Student: What is the target, and where does the nanobody sit?

Tutor: It is a Pseudomonas DUF4145 domain-containing protein. The site combines helices, strands and loops, with several aromatic side chains.

Student: The target sequence is: MPYVQLNHDFTKFIDPELYASVLDKKDDGDSVLRLQLICERFLSVYLKERIAPENIEFFTTGKGKGAEILRHFNERLTTAVASGLPAELARPLKHLNKIRNDFAHNLDYEIKDVDMNKYFELVDSFTVDVGTPYGFEGNVKDFQIHGDGKITKASDSFQAGFTAATYVLMTKAGIWLVNDLNKREQLNVGGPLQ

The starting nanobody is: EVQLVESGGGVVQPGGSLRLSCAASGFTFSLYSMYWYRQAAGIERELIASINSGGRTFYVDSVKGRFTISRDNSENTMYLQMNSLRAEDTGLYYCASNKNLFSSFVTPPNAYWGQGTLVTVSS

In silico complex, binder last:
Amino acid sequence: MPYVQLNHDFTKFIDPELYASVLDKKDDGDSVLRLQLICERFLSVYLKERIAPENIEFFTTGKGKGAEILRHFNERLTTAVASGLPAELARPLKHLNKIRNDFAHNLDYEIKDVDMNKYFELVDSFTVDVGTPYGFEGNVKDFQIHGDGKITKASDSFQAGFTAATYVLMTKAGIWLVNDLNKREQLNVGGPLQ
Amino acid sequence: EVQLVESGGGVVQPGGSLRLSCAASGFTFSLYSMYWYRQAAGIERELIASINSGGRTFYVDSVKGRFTISRDNSENTMYLQMNSLRAEDTGLYYCASNKNLFSSFVTPPNAYWGQGTLVTVSS
Repeated sequence: MPYVQLNHDFTKFIDPELYASVLDKKDDGDSVLRLQLICERFLSVYLKERIAPENIEFFTTGKGKGAEILRHFNERLTTAVASGLPAELARPLKHLNKIRNDFAHNLDYEIKDVDMNKYFELVDSFTVDVGTPYGFEGNVKDFQIHGDGKITKASDSFQAGFTAATYVLMTKAGIWLVNDLNKREQLNVGGPLQ
Repeated sequence: EVQLVESGGGVVQPGGSLRLSCAASGFTFSLYSMYWYRQAAGIERELIASINSGGRTFYVDSVKGRFTISRDNSENTMYLQMNSLRAEDTGLYYCASNKNLFSSFVTPPNAYWGQGTLVTVSS
């Protein structure tokens, strides 16, 4: 089964349209910010599954419609790691957040090739069990983005590279989470990931 | 042994039609995404159309409306129907395939390539 079927709020972080909208941005900082916001959606989904329902109130900020689990990316990430998020998934998330912070704190910050290459390495280092016939192949730097009648290689620009790598990371994260939920017998929908 | 074998190329006049075929063997065809690439003289190979395992298609603008990609999983064969051919469609046409664990939005490099079939559009 080559496709991960979403069964919880997973469309919030692996919907291709979210990533296509990033490719419309002209600014690397805006692109990285948007990608980091998508990753926060994954962290929020993960934390909702890991925090016992009776304890959620101690991690929730805001009231009613505005309530969120924690507030800042780093709080969500560190809490996710403490709750069992794999280090191999956490490292690329931490790296992406560092780059976003660099844009926020330095008007003259520019992404360097070393920053993107490090992100590629970290994303590739996170592996998930997808079943033997459908094993993951290749390095994300060589991947292609298909959209709006165009083909863009991950290597064509920093925007393309970070978008492709983050989509791959979040797709792998979704697969990992379904596998984890299945082991806990918490998966509510019979998906093809088994 | 994996094989992708293209056929159906030839010489055709402008405005004419050709149908290319790509016969696949040595892998589970129905689980793979399939691609047509074109290489004109002096230019790098370019993707022109794709069809994923579920039948969803993609076309570049230059062929949209004129070319139709399809697949027959029972025959392990992919097709490219090319209509309203133009001189600029001249080139070597390759089929290719990969494992697609993702949507058609982001794909890994192709694992398998055919040898190509030549299409010449001239009067």

How do they meet?

Tutor: With each chain numbered sequentially, the binder's CDR3 pairs its backbone with target Q144 and H146, while F58 in CDR2 rests on target I151. All structures and binding changes here are computed, and none is confirmed by measurement.

Student: Should the first trial, L to V at position 101, be considered a gain in binding?

Tutor: No, predicted binding is neutral, so the parent, our best design so far, stays. The shorter CDR3 side chain only grazes target Y134, suggesting that leucine's fuller contact adds little here.

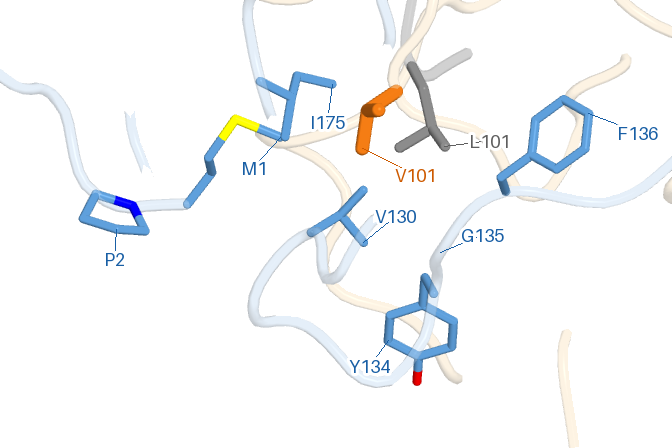
L to V at position 101, old side chain gray and new orange, with target residues including Y134 and F136 in blue. Here and below, any dashes link polar atoms that lie close in one sampled model; the text goes by what most predictions agree on, which may be fewer bonds.

Student: With L to F at position 31 and S to I at position 103, is binding stronger or weaker?

Tutor: Weaker, as predicted. In the parent, CDR1's L31 touches target Y134 and CDR3's S103 hydrogen-bonds to target Y167. The variant cannot be placed reliably, and neither substitution can be singled out.

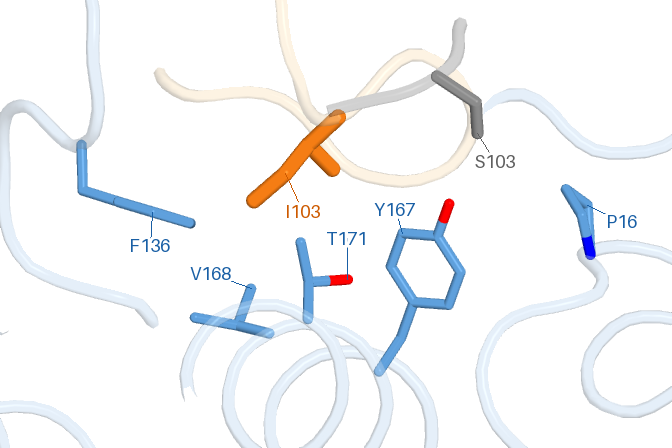
S to I at position 103, with target P16, F136 and Y167.

Student: Tell me if K to R at position 99 with T to V at position 107 compromises binding.

Tutor: It doesn't; predicted binding strengthens, making this the parent. Position 99 trades a salt bridge to target E137 and a hydrogen bond to target P133 for packing against target Y134. Valine loses threonine's hydrogen bond to target H146 but keeps the packing and backbone pairing. Binder V60 and D61 also reach target I151 and G149. Either substitution could be responsible.

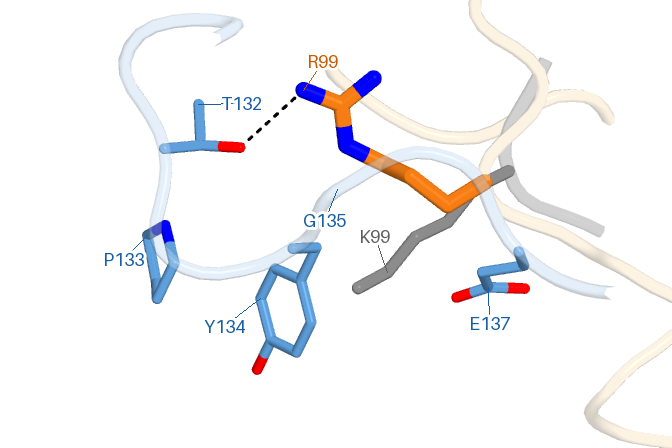
K to R at position 99, with target P133, Y134 and E137.

Student: What would you expect from N to L at position 100?

Tutor: Probably weaker binding. Asparagine has no steady contact, and leucine reaches target F136, but binder L101 and F102 both lose that ring. These neighbours may be competing for it.

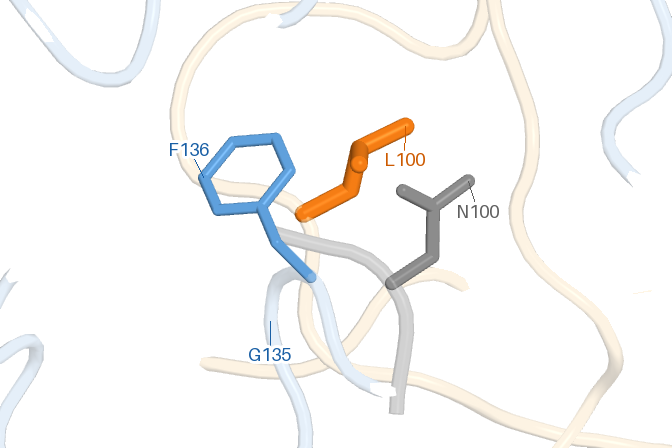
N to L at position 100, with target G135 and F136.

Student: Do F to H at position 58 and V to N at position 107 make a gain-of-binding variant?

Tutor: No, predicted binding falls sharply, with no dependable pose. Both original side chains lie against target H146, so polar replacements may remove useful nonpolar packing.

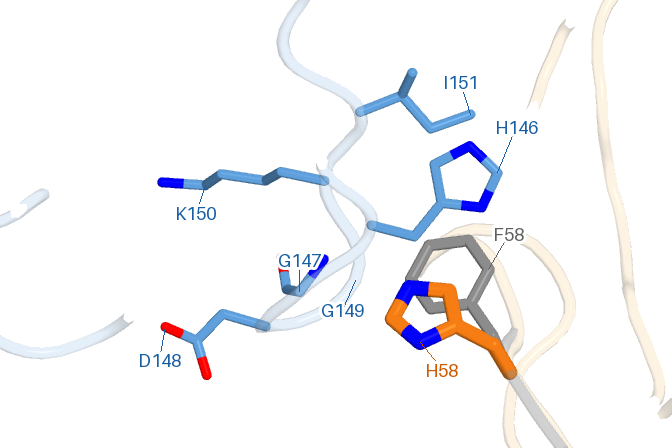
F to H at position 58, laid onto the earlier design's pose, with target H146 and I151.

Student: Is V to Y at position 106 stronger or weaker than the parent?

Tutor: Weaker, in the prediction. Valine sits against target F143 and Y167. Tyrosine leaves the former and reaches target Y19, I145 and A164, while binder F105 loses target Y19 and A20. The larger ring seems to displace its neighbour.

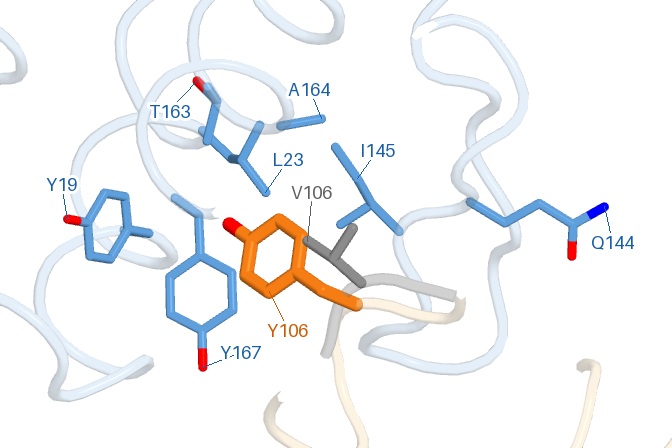
V to Y at position 106, with target Y19, I145 and Y167.

Student: Does F to Q at position 58 with P to I at position 109 compromise binding?

Tutor: Yes, severely, by prediction, and the pose is uncertain. The pair removes a ring lying on target I151 and a proline against target D142 and F143; either loss could matter.

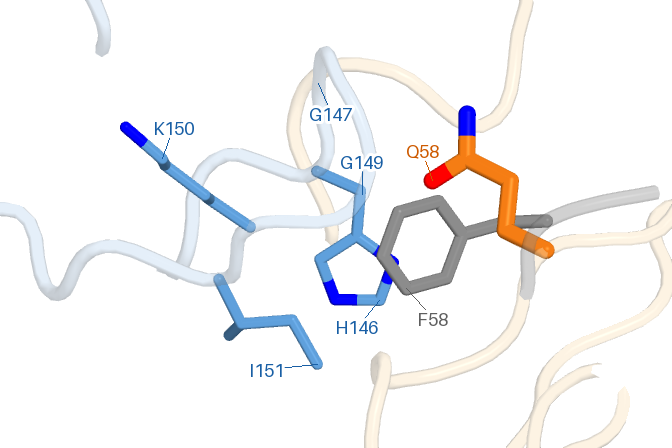
F to Q at position 58, with target H146, G149 and I151.

Student: What should P to W at position 108 do to binding?

Tutor: Probably weaken it greatly. Proline rests on target F143. No reliable pose emerges, but tryptophan may be too bulky, or may let CDR3 lose its shape.

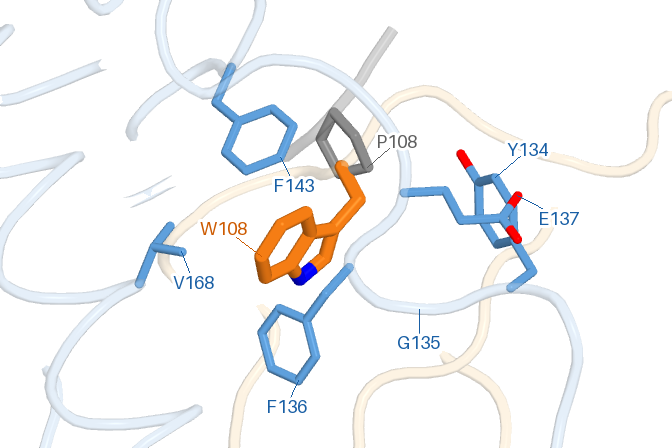
P to W at position 108, with target F136 and F143.

Student: Is F to L at position 102 with V to I at position 107 a gain?

Tutor: No, it is predicted to lose binding. Leucine keeps most of phenylalanine's contacts but misses target V168, while isoleucine touches what valine does. A poorer fit at either position is possible.

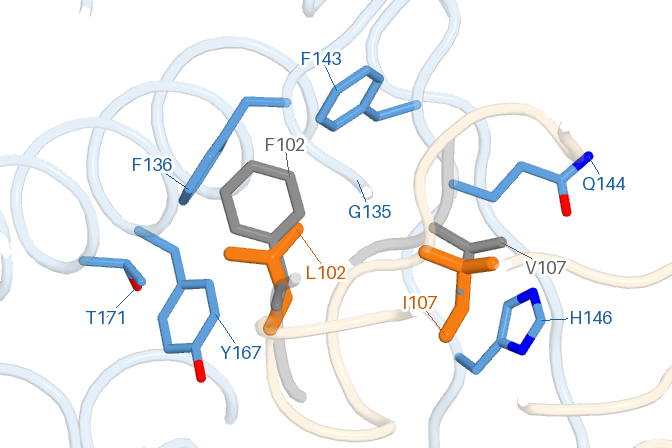
F to L at position 102 and V to I at position 107, with target F136, H146 and Y167.

Student: Does F to Y at position 58 give a stronger or weaker binder?

Tutor: Weaker, as modelled. Phenylalanine covers target H146, G147, G149 and I151. Tyrosine merely brushes target G149, to which binder D61 loses its backbone hydrogen bond. The added hydroxyl apparently fits poorly.

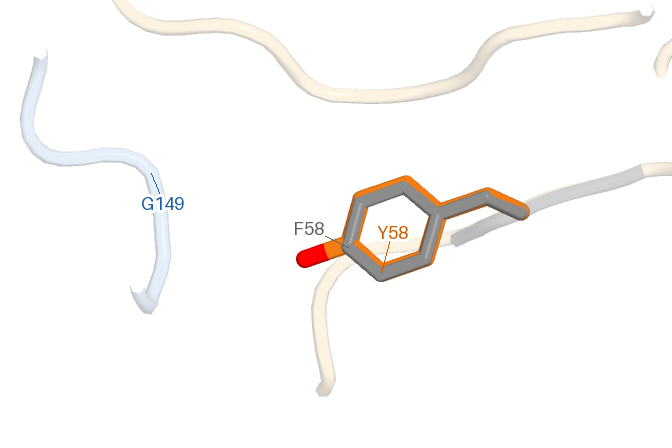
F to Y at position 58, the old binder laid onto the new pose, with target G149.

Student: Tell me if S to K at position 104 compromises binding.

Tutor: Yes, predicted binding suffers badly, leaving no trustworthy pose. Serine only skims target H146, so contacts explain little; this part of CDR3 may need a small residue.

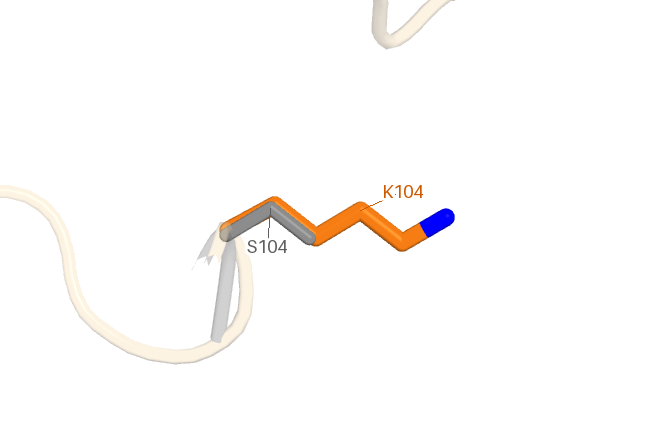
S to K at position 104, with no target residue close enough to draw.

Student: What would you expect of S to M at position 50?

Tutor: Probably weaker binding. This CDR2 serine lightly touches target H146. Methionine finds no steady contact and binder F58 loses target G147, perhaps through crowding.

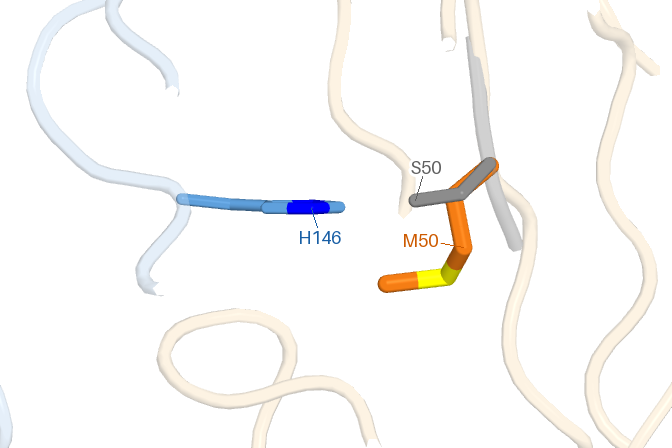
S to M at position 50, with target H146.

Student: Should N to P at position 110 count as a gain?

Tutor: Yes, it gains predicted binding and becomes the parent. Neither residue steadily touches the target, so contacts don't explain it. Proline restricts the backbone and may steady CDR3.

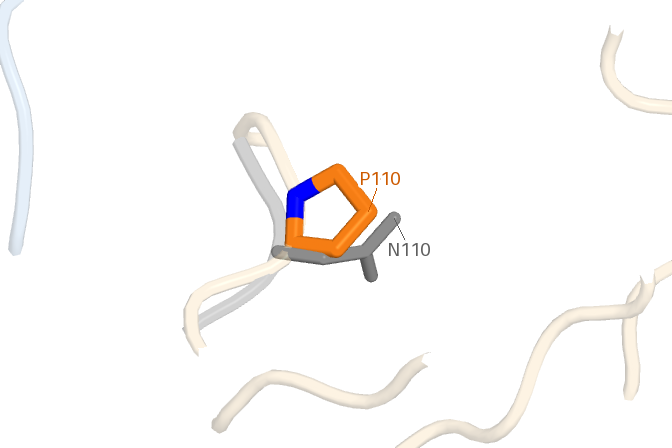
N to P at position 110, with no target residue close enough to draw.

Student: On this parent, is N to L at position 100 stronger or weaker?

Tutor: Stronger, by prediction, and it is carried forward. Leucine lies against target G135 and F136. Binder F102 loses target F136 and V168 but gains Y134, with which binder L101 now forms a backbone hydrogen bond. Only P110 distinguishes this from the earlier attempt, so it may shape the loop to accommodate leucine.

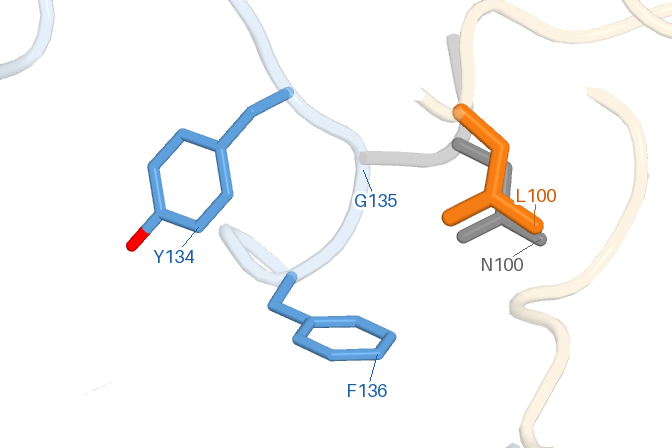
N to L at position 100, with target Y134, G135 and F136.

Student: Does S to D at position 104 compromise binding?

Tutor: Yes, computed binding weakens. Both residues just graze target H146, but binder L100 loses its packing and L101 its backbone bond. As with lysine, a larger, charged residue may disturb the loop.

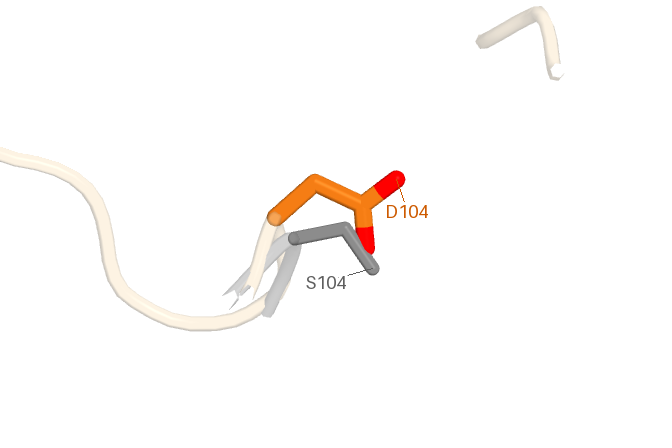
S to D at position 104, with no target residue close enough to draw.

Student: What would L to P at position 100 do, if anything?

Tutor: It is expected to weaken binding greatly. Contact with target G135 and F136 disappears here, and binder L101 loses its bond to target Y134. Proline's rigidity probably imposes an unsuitable bend.

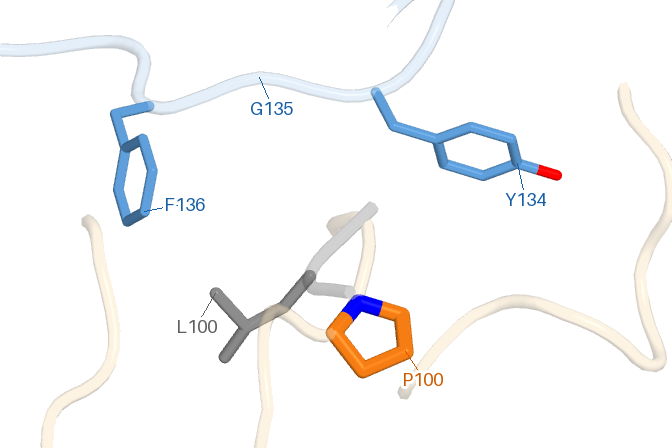
L to P at position 100, with target Y134, G135 and F136.

Student: Is F to H at position 58, alone, a gain?

Tutor: No, it loses predicted binding. Histidine keeps the ring's contacts and adds a hydrogen bond to the backbone of target H146, but binder D61 loses target G149. That loss, or the cost of burying a polar ring, may outweigh the new bond.

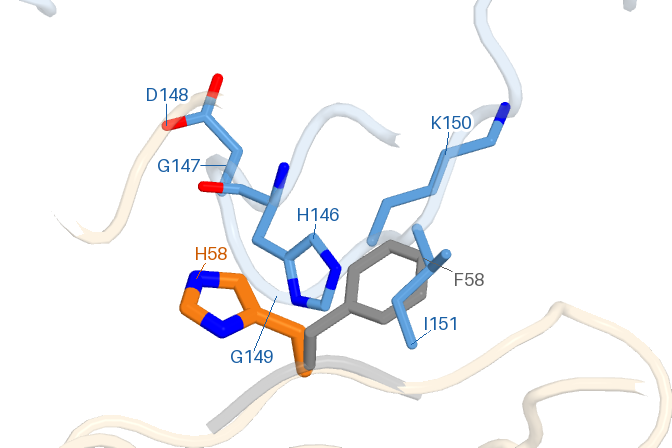
F to H at position 58, the old binder laid onto the new pose, with target H146, G149 and I151.

Student: Is R to K at position 99 stronger or weaker than the parent?

Tutor: Far weaker, as predicted. Arginine hydrogen-bonds to the backbone of target P133. Lysine scarcely reaches target E137, and binder L101 lets go of target Y134. Since both are positive, arginine's reach and hydrogen-bonding geometry probably make the difference.

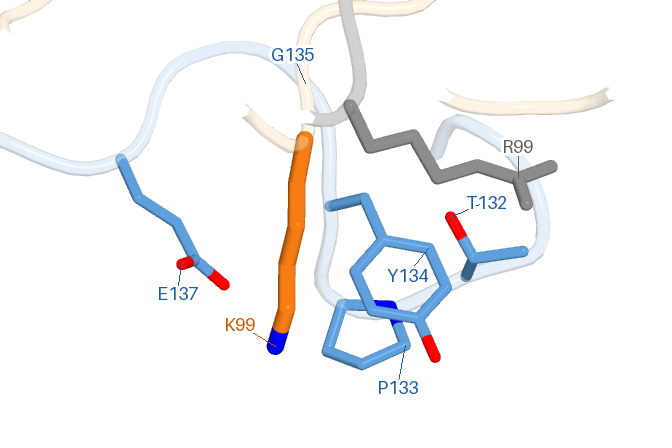
R to K at position 99, with target P133, Y134 and E137.

Student: Which design is best overall?

Tutor: The one carrying R99, L100, V107 and P110. It is predicted to bind far better than the start, with a confidently modelled interface. Its sequence is: EVQLVESGGGVVQPGGSLRLSCAASGFTFSLYSMYWYRQAAGIERELIASINSGGRTFYVDSVKGRFTISRDNSENTMYLQMNSLRAEDTGLYYCASNRLLFSSFVVPPPAYWGQGTLVTVSS

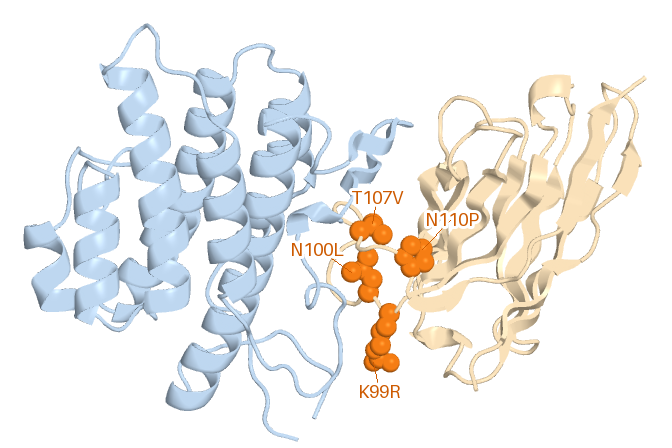
The whole final complex, target pale blue and binder pale orange, with side chains that differ from the start as orange spheres.

Student: So what does this target want from a binder?

Tutor: The predictions favor a largely hydrophobic CDR3 anchored by backbone hydrogen bonds. Along target P133 to F136, they prefer arginine at binder position 99, and leucine at 100 when proline occupies 110. Binder F105 and a compact V106 meet the target helices around Y167, F105 and V107 pair with the target strand at H146 and Q144, and binder P108 and P109 cover target F143. In CDR2, phenylalanine at 58 best suits the target surface from H146 to I151.

They disfavor more polar residues at binder position 58, extra bulk at 50, 106 or 108, charge at 104, and proline at 100. A new contact can be a poor trade when neighbouring residues lose theirs.